Designing a Minibinder Against Archaeal SRP19

What does this site ask of a binder? The target is the 19 kDa signal recognition particle protein from Euryarchaeota, part of the machinery that delivers new proteins to membranes. Its site mixes exposed aromatic rings and a proline, which favor close nonpolar packing, with many lysines and arginines, which favor acidic partners but cost energy to bury. A binder has to satisfy both in one surface. The binder here is an 80-residue helical minibinder. Its third and fourth helices, and the loop between them, face the target. Structures and binding outcomes alike are calculated; nothing here has been measured in a laboratory.

Target sequence: MKTIIWPVYIDSKKSRKEGRKIPKKEAVSSPSLSDISRAARKLNLSPKTENNKSFPGSWYDNSGRVIVERGEISKREILLKISNMIKGTRS

Starting binder sequence: QEMSEKEIEELFKKAGLDKYLPEMKKALETASEEGKELLYKFLNAVKDHVDEDPNDSKQYLRGFNNAMKAVKKVDAALAQ

This is the structural model for those sequences.
């Protein structure tokens, strides 16, 4: 099962109104597409990056997005796992 | 990428932005070429997301309001 991961979904610098989908405490500051893709690869989610896509609430940021194969894992759990992996890599 | 009027109408219906369709049409009629580029950037961002999450109306409205501001700012600068 494929799901779209927008950087804003896990960005601790973004509010929920701006599109963050996990608690700020569990999010990570300014995640890049490279950060997300690398994390997703380590989690065996078969990531695919689309650099030319923009999140509609902040289309001017030109953030891109990552498509993952999540199987039976929930979307929320995938976001938490990706965010936690990025934090572990940065520490 | 440019869209036809019919495509924009369908997109706004999917995104829950019907109420704002007249404002978008007016903006497309009156904007500079630079302003139109910004409007199409917003429209394509909605197009790429709306089928995945049609109920994300707050994000579509946020994007719309920012597009209107951006066009106004660009066109005001060009008029000077």

At the start, binder residues Leu38, Lys41, Phe42 and Ala67 pack around target Trp59, while binder Asp48 forms a salt bridge with target Lys53. This starting design is the first template, and each candidate is compared with the template of its moment.

1. What happens if F42N, H49M and A67Y are made together? In the template, Phe42 (helix 3) and Ala67 (helix 4) pack on target Trp59, and His49 (helix 3) packs on target Pro56. The mutations put a polar side chain, a flexible nonpolar one and a bulky aromatic in their places.
Result: Predicted affinity decreases greatly, and the template stays. The model gives no trustworthy placement for the three new side chains. Losing an aromatic partner for Trp59 may contribute, but the mutations can't be separated.

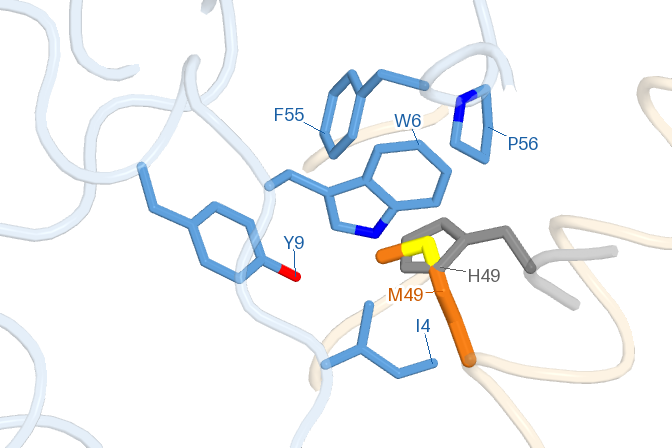
Close-up of H49M, with the old side chain in gray, the new one in orange and target residues Ile4, Trp6, Tyr9, Phe55 and Pro56 in blue. Throughout, dashed lines are the polar contacts of just the one model drawn; a bond that most other predictions lack is treated as absent in the text.

2. Does the loop between helices 3 and 4 need its acidic residue at position 53? Asp53 has no steady contact with the target. D53N removes the negative charge and keeps the size nearly the same.
Result: This candidate is predicted to strengthen binding, so D53N enters the template. Asn53 makes only slight contact with target Ile4 and Tyr9, while binder His49 gains a hydrogen bond to target Trp6. These small changes don't fully explain the gain.

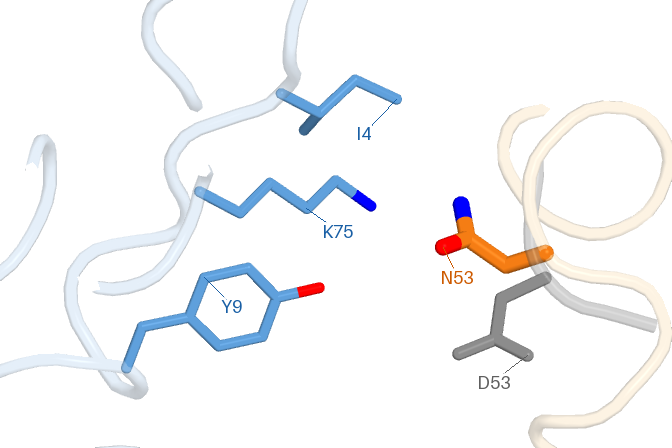
Close-up of D53N, with target residues Ile4, Tyr9 and Lys75.

3. Can the loop carry a large aromatic while helix 4 loses a glycine? The candidate combines N53W with G63V. Asn53 grazes Ile4 and Tyr9 of the target, and the backbone of Gly63 hydrogen-bonds to target Trp59.
Result: The pair is expected to reduce affinity severely, and the template is unchanged. Neither new residue is placed reliably. Both side chains are much bulkier than those they replace, so crowding is a plausible cause, though the share of each is unknown.

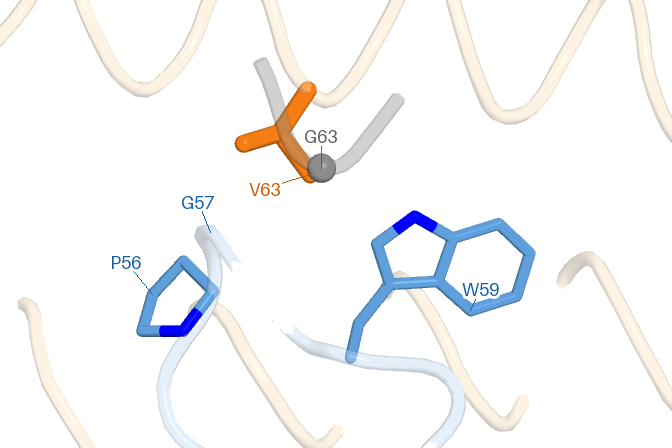
Close-up of G63V, with target residues Pro56, Gly57 and Trp59.

4. What does one extra carbon do at position 46? Val46, on helix 3, lightly touches target Pro56. V46I keeps the side chain nonpolar and makes it slightly larger.
Result: Predicted affinity decreases, so Val46 remains. Ile46 touches Pro56 just as lightly, and binder Asn66 even gains a hydrogen bond to the backbone of target Gly57. The contacts do not account for the loss.

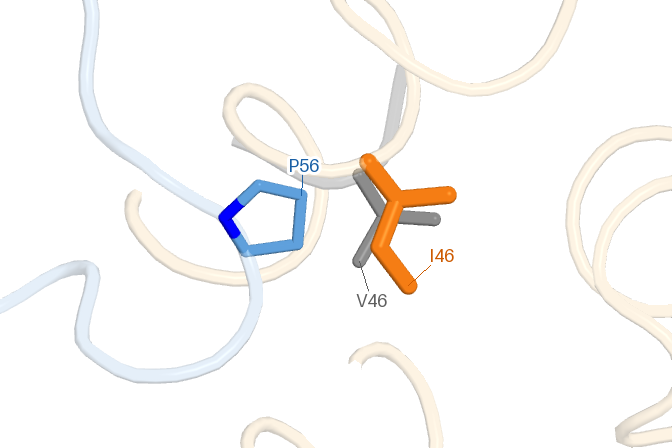
Close-up of V46I, with target residue Pro56.

5. How do K41L, N53D and R62V behave as a set? Lys41 (helix 3) packs on target Trp59, Asn53 (loop) brushes Ile4 and Tyr9, and Arg62 (helix 4) packs on target Glu18 and Gly57. The set removes two positive charges and restores a negative one.
Result: It is predicted to weaken binding by a wide margin, and none of the three is kept. Leu41 still packs on Trp59, and Asp53 forms a salt bridge with target Lys21, but Val62 reaches only Gly57. The lost contact with Glu18 may matter, although the set can't assign blame.

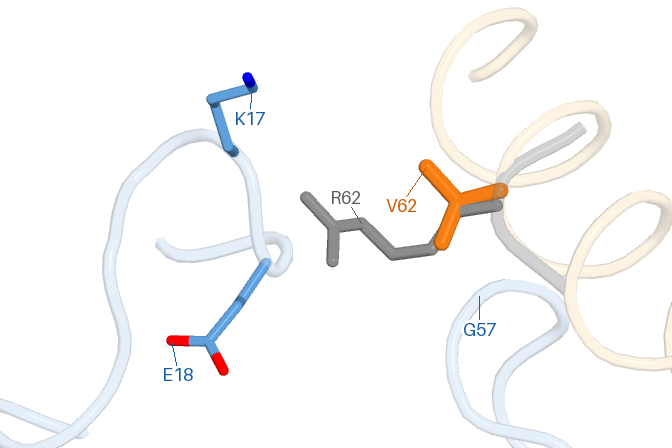
Close-up of R62V, with target residues Lys17, Glu18 and Gly57.

6. What if position 62 is changed alone? Arg62 packs on target Glu18 and Gly57. R62S swaps a long, positively charged side chain for a short, neutral one.
Result: Affinity is expected to fall sharply, and Arg62 stays in the template. Ser62 makes only a faint contact with Gly57 and none with Glu18. The likely reason is the loss of both reach and a charge that suits acidic Glu18.

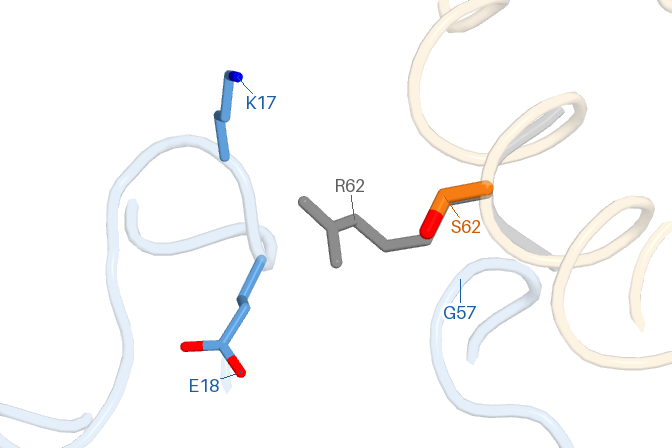
Close-up of R62S, with target residues Lys17, Glu18 and Gly57.

7. Would more hydrophobic surface help? H49F, Q59Y and A70I are made together. His49 hydrogen-bonds to target Trp6 and packs on Trp6, Phe55 and Pro56. Gln59 (helix 4) hydrogen-bonds to the backbone of target Lys17 and packs on Phe55. Ala70 (helix 4) packs on Trp59.
Result: Predicted affinity decreases greatly; the template holds. Phe49 keeps the packing but not the hydrogen bond. Tyr59 packs on Gly19 and Phe55 and hydrogen-bonds to Lys21, losing the link to Lys17, while Ile70 packs on Trp59 and Tyr60. Binder Glu52 gains a salt bridge with Arg65, but the backbone hydrogen bond from Asp48 to Arg65 disappears. Added packing may not repay the lost polar contacts.

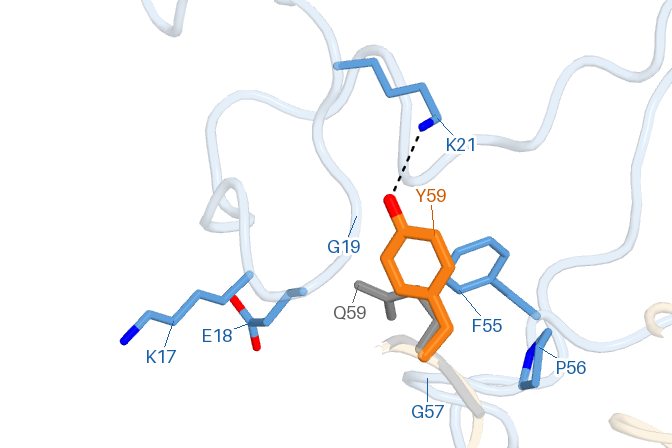
Close-up of Q59Y, with target residues Lys17, Glu18, Gly19, Lys21, Phe55, Pro56 and Gly57.

8. Can Leu38 change shape while Asp56 loses its charge? The candidate carries L38I and D56A. Leu38 (helix 3) packs on target Trp59, and Asp56 (loop) lightly touches target Phe55.
Result: The double change is predicted to weaken binding strongly, so both original residues remain. Neither replacement has a dependable position in the model. Removing an acidic group near a basic surface could hurt, but the two effects stay entangled.

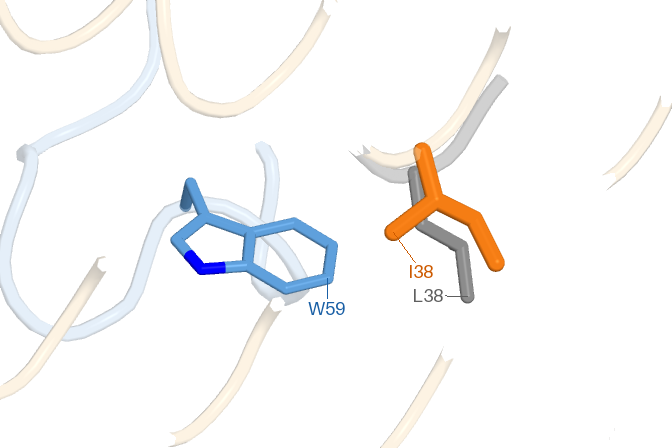
Close-up of L38I, with target residue Trp59.

9. Is acidity at position 48 enough, or does length matter too? Asp48 (helix 3) packs on target Lys53 and forms a salt bridge with it, and its backbone hydrogen-bonds to target Arg65. D48E keeps the charge on a longer side chain.
Result: Lower affinity is predicted, and Asp48 is retained. Glu48 still packs on Lys53 and keeps the salt bridge, but the backbone hydrogen bond to Arg65 is gone. The extra length probably fits less well here.

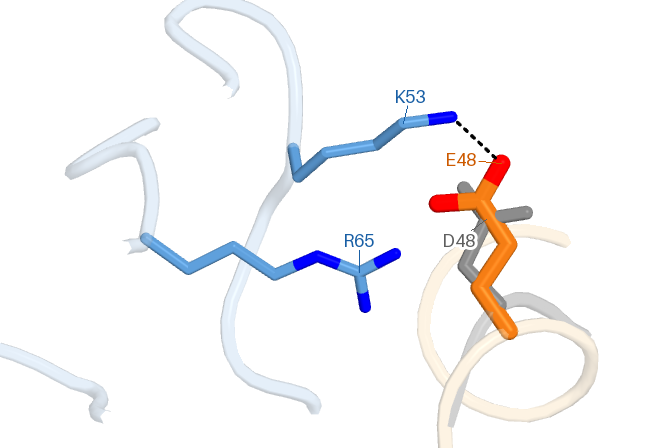
Close-up of D48E, with target residues Lys53 and Arg65.

10. What if Gln59 becomes a shorter, charged residue? Gln59 hydrogen-bonds to the backbone of target Lys17 and packs on Phe55. Q59D is the only mutation.
Result: The swap is expected to reduce affinity, leaving the template as it was. Asp59 still packs on Phe55 but loses the hydrogen bond to Lys17. Binder Arg62 gains hydrogen bonds to the backbones of Glu18 and Gly57, while Ala70 no longer packs on Trp59. Asp is probably too short to replace Gln.

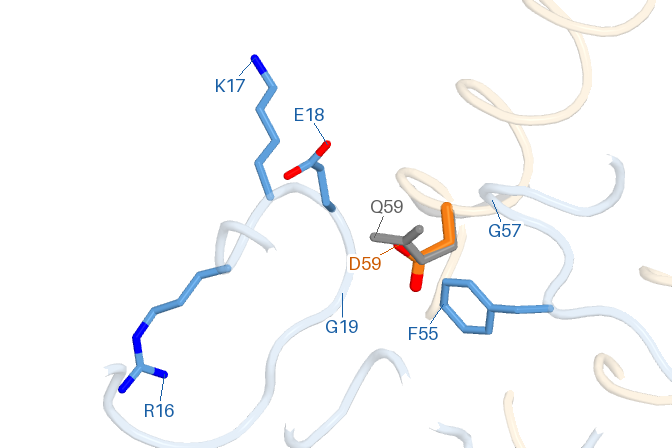
Close-up of Q59D, with target residues Arg16, Lys17, Glu18, Gly19, Phe55 and Gly57.

11. Does Trp59 welcome a larger nonpolar neighbor? Ala67, on helix 4, packs on this target ring. A67M tests a long, flexible side chain by itself.
Result: Predicted affinity drops heavily, and Ala67 stays. Met67 still packs on Trp59, so contact as such is not what is missing. Its bulk may crowd a place that suits a small residue.

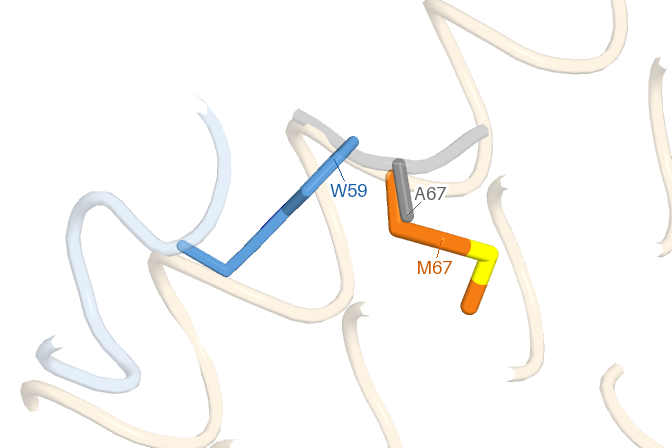
Close-up of A67M, with target residue Trp59.

12. How does the interface take E52Y, Y60A and A67R at once? Glu52 (helix 3) packs on target Ile4, Tyr60 (helix 4) on Pro56, and Ala67 on Trp59.
Result: The trio is predicted to weaken binding greatly, and the template is kept. None of the new side chains settles credibly. A bulky residue at 67 is again a possible problem, but the other two changes may share the cost.

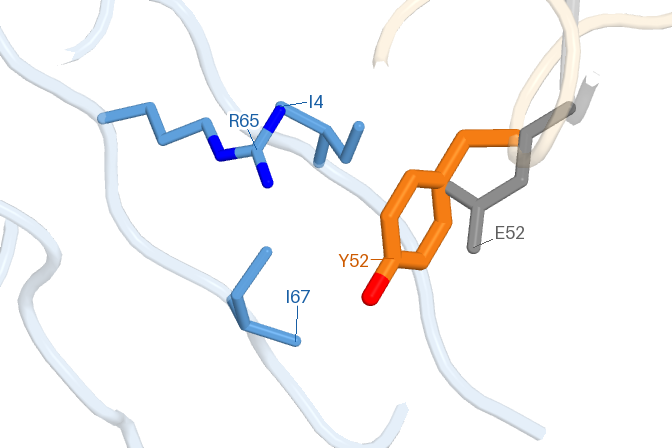
Close-up of E52Y, with target residues Ile4, Arg65 and Ile67.

13. Can D48Q, H49M and N53D work together? Asp48 holds Lys53 by a salt bridge and Arg65 through its backbone; His49 hydrogen-bonds to Trp6 and packs on Trp6, Phe55 and Pro56; Asn53 grazes Ile4 and Tyr9.
Result: A loss of affinity is predicted, and no mutation is carried forward. Gln48 packs on Lys53, hydrogen-bonds to the backbone of Ser54 and keeps the backbone link to Arg65. Met49 keeps its packing without the hydrogen bond, and Asp53 forms a salt bridge with Lys75. Binder Asn66 loses its hydrogen bond to Tyr60. The missing charge at 48 may contribute.

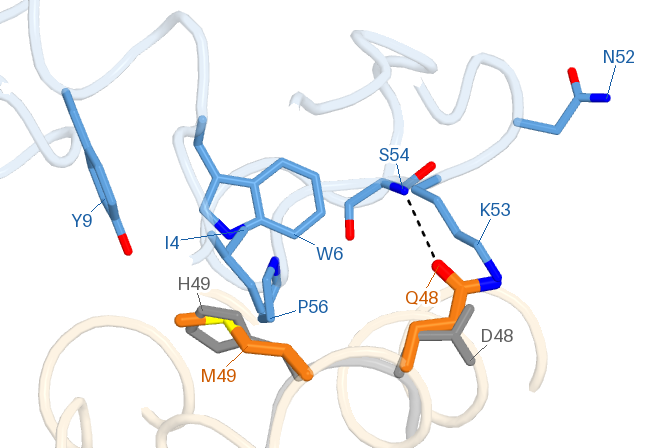
Close-up of H49M and D48Q, with target residues Ile4, Trp6, Tyr9, Asn52, Lys53, Ser54 and Pro56.

14. What if His49 becomes a smaller polar residue? H49N is paired with N65K. His49 hydrogen-bonds to Trp6 and packs on Trp6, Phe55 and Pro56, while Asn65 (helix 4) has no steady target contact.
Result: Predicted affinity increases, and both mutations join the template. Asn49 keeps the hydrogen bond to Trp6 and packs on Trp6 and Pro56, though not Phe55. Lys65 still lacks a steady contact, and binder Glu52 gains a salt bridge with Lys75. That attraction of opposite charges may help, but neither mutation can claim the gain alone.

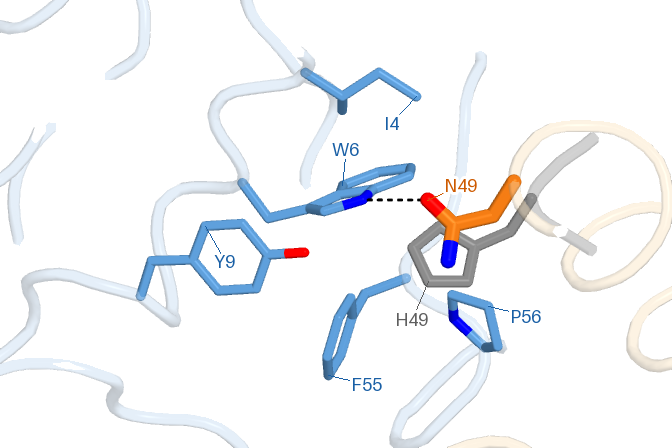
Close-up of H49N, with target residues Ile4, Trp6, Tyr9, Phe55 and Pro56.

15. Can position 49 shrink further while position 67 gains a charge? The candidate adds N49S and A67K. Asn49 hydrogen-bonds to Trp6 and packs on Trp6 and Pro56; Ala67 packs on Trp59.
Result: Much weaker binding is predicted, and the template does not move. Neither new side chain is positioned with confidence. Lys67 is far larger than alanine, which may be one cause, but Ser49 could be another.

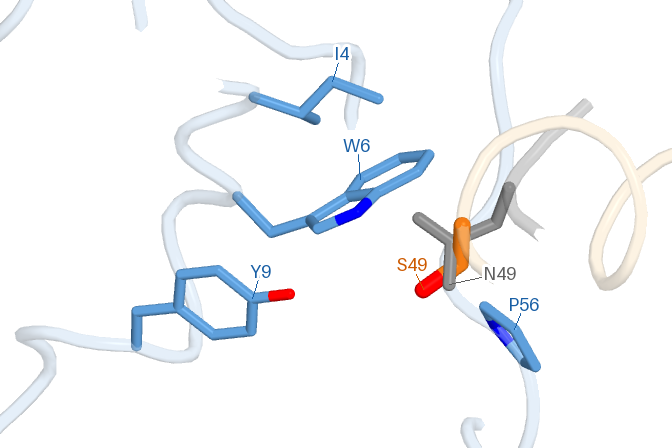
Close-up of N49S, with target residues Ile4, Trp6, Tyr9 and Pro56.

16. What do N53M, N55E and A77K do together? Asn53 makes slight contact with Ile4, Tyr9 and Lys75. Asn55, in the same loop, and Ala77, on helix 4, have no steady target contact.
Result: This candidate is expected to enhance affinity, and all three mutations enter the template. Met53 now packs on Ile4, Tyr9 and Lys75, and Glu55 forms a salt bridge with Lys75. Lys77 still has no steady contact. Elsewhere in the binder, the Glu52 backbone hydrogen-bonds to Lys75, Asp56 packs on Tyr9 and Gln59 on Gly57. Nonpolar packing and opposite charges plausibly both help, but their shares are unresolved.

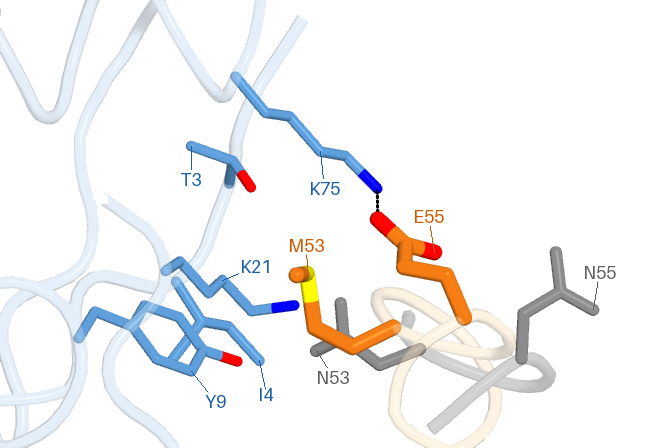
Close-up of N53M and N55E, with target residues Thr3, Ile4, Tyr9, Lys21 and Lys75.

Which design is best overall? It is the last template, which differs from the start by H49N, D53M, N55E, N65K and A77K and is predicted to bind far more strongly.

Final binder sequence: QEMSEKEIEELFKKAGLDKYLPEMKKALETASEEGKELLYKFLNAVKDNVDEMPEDSKQYLRGFKNAMKAVKKVDAKLAQ

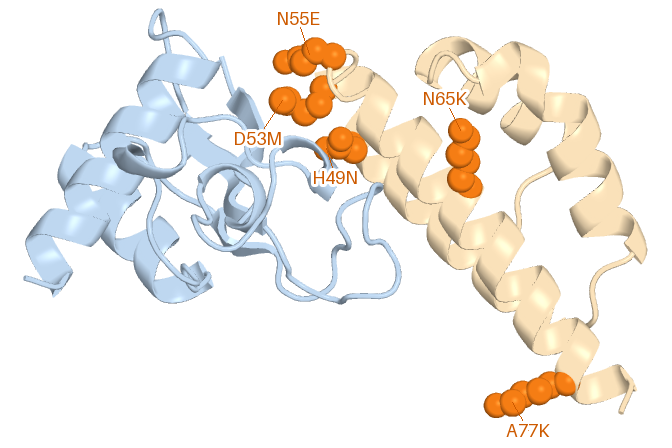
The whole final complex, with the target in pale blue, the binder in pale orange and the side chains that differ from the start as orange spheres.

What does this target want from a binder? The predictions favor a nonpolar cradle for target Trp59, built from Leu38, Phe42, Ala67, Ala70 and the carbon chain of Lys41. Position 67 should stay small: Met alone costs much affinity, and every candidate with Tyr, Arg or Lys there also does badly. Gly63 offers Trp59 a backbone hydrogen bond and is best left alone, though valine was tried only alongside another change.

Around that cradle, polar residues need the right length. Arg62 should remain long and positive beside Glu18, Gln59 should keep its reach to the Lys17 backbone, and Asp48 suits Lys53 better than Glu does. At 49, a polar side chain that hydrogen-bonds to Trp6 looks favorable, with Asn in the best design.

Acidic residues at 52, 55 and 56 suit the basic patch of Lys75 and Lys21, but charge is not welcome everywhere. At 53, Asn is predicted to beat Asp, and Met appears in the best design, although its partners may share that credit. The main things to avoid are bulk at 67, a shortened side chain at 62, and the assumption that a new salt bridge or more packing must improve binding.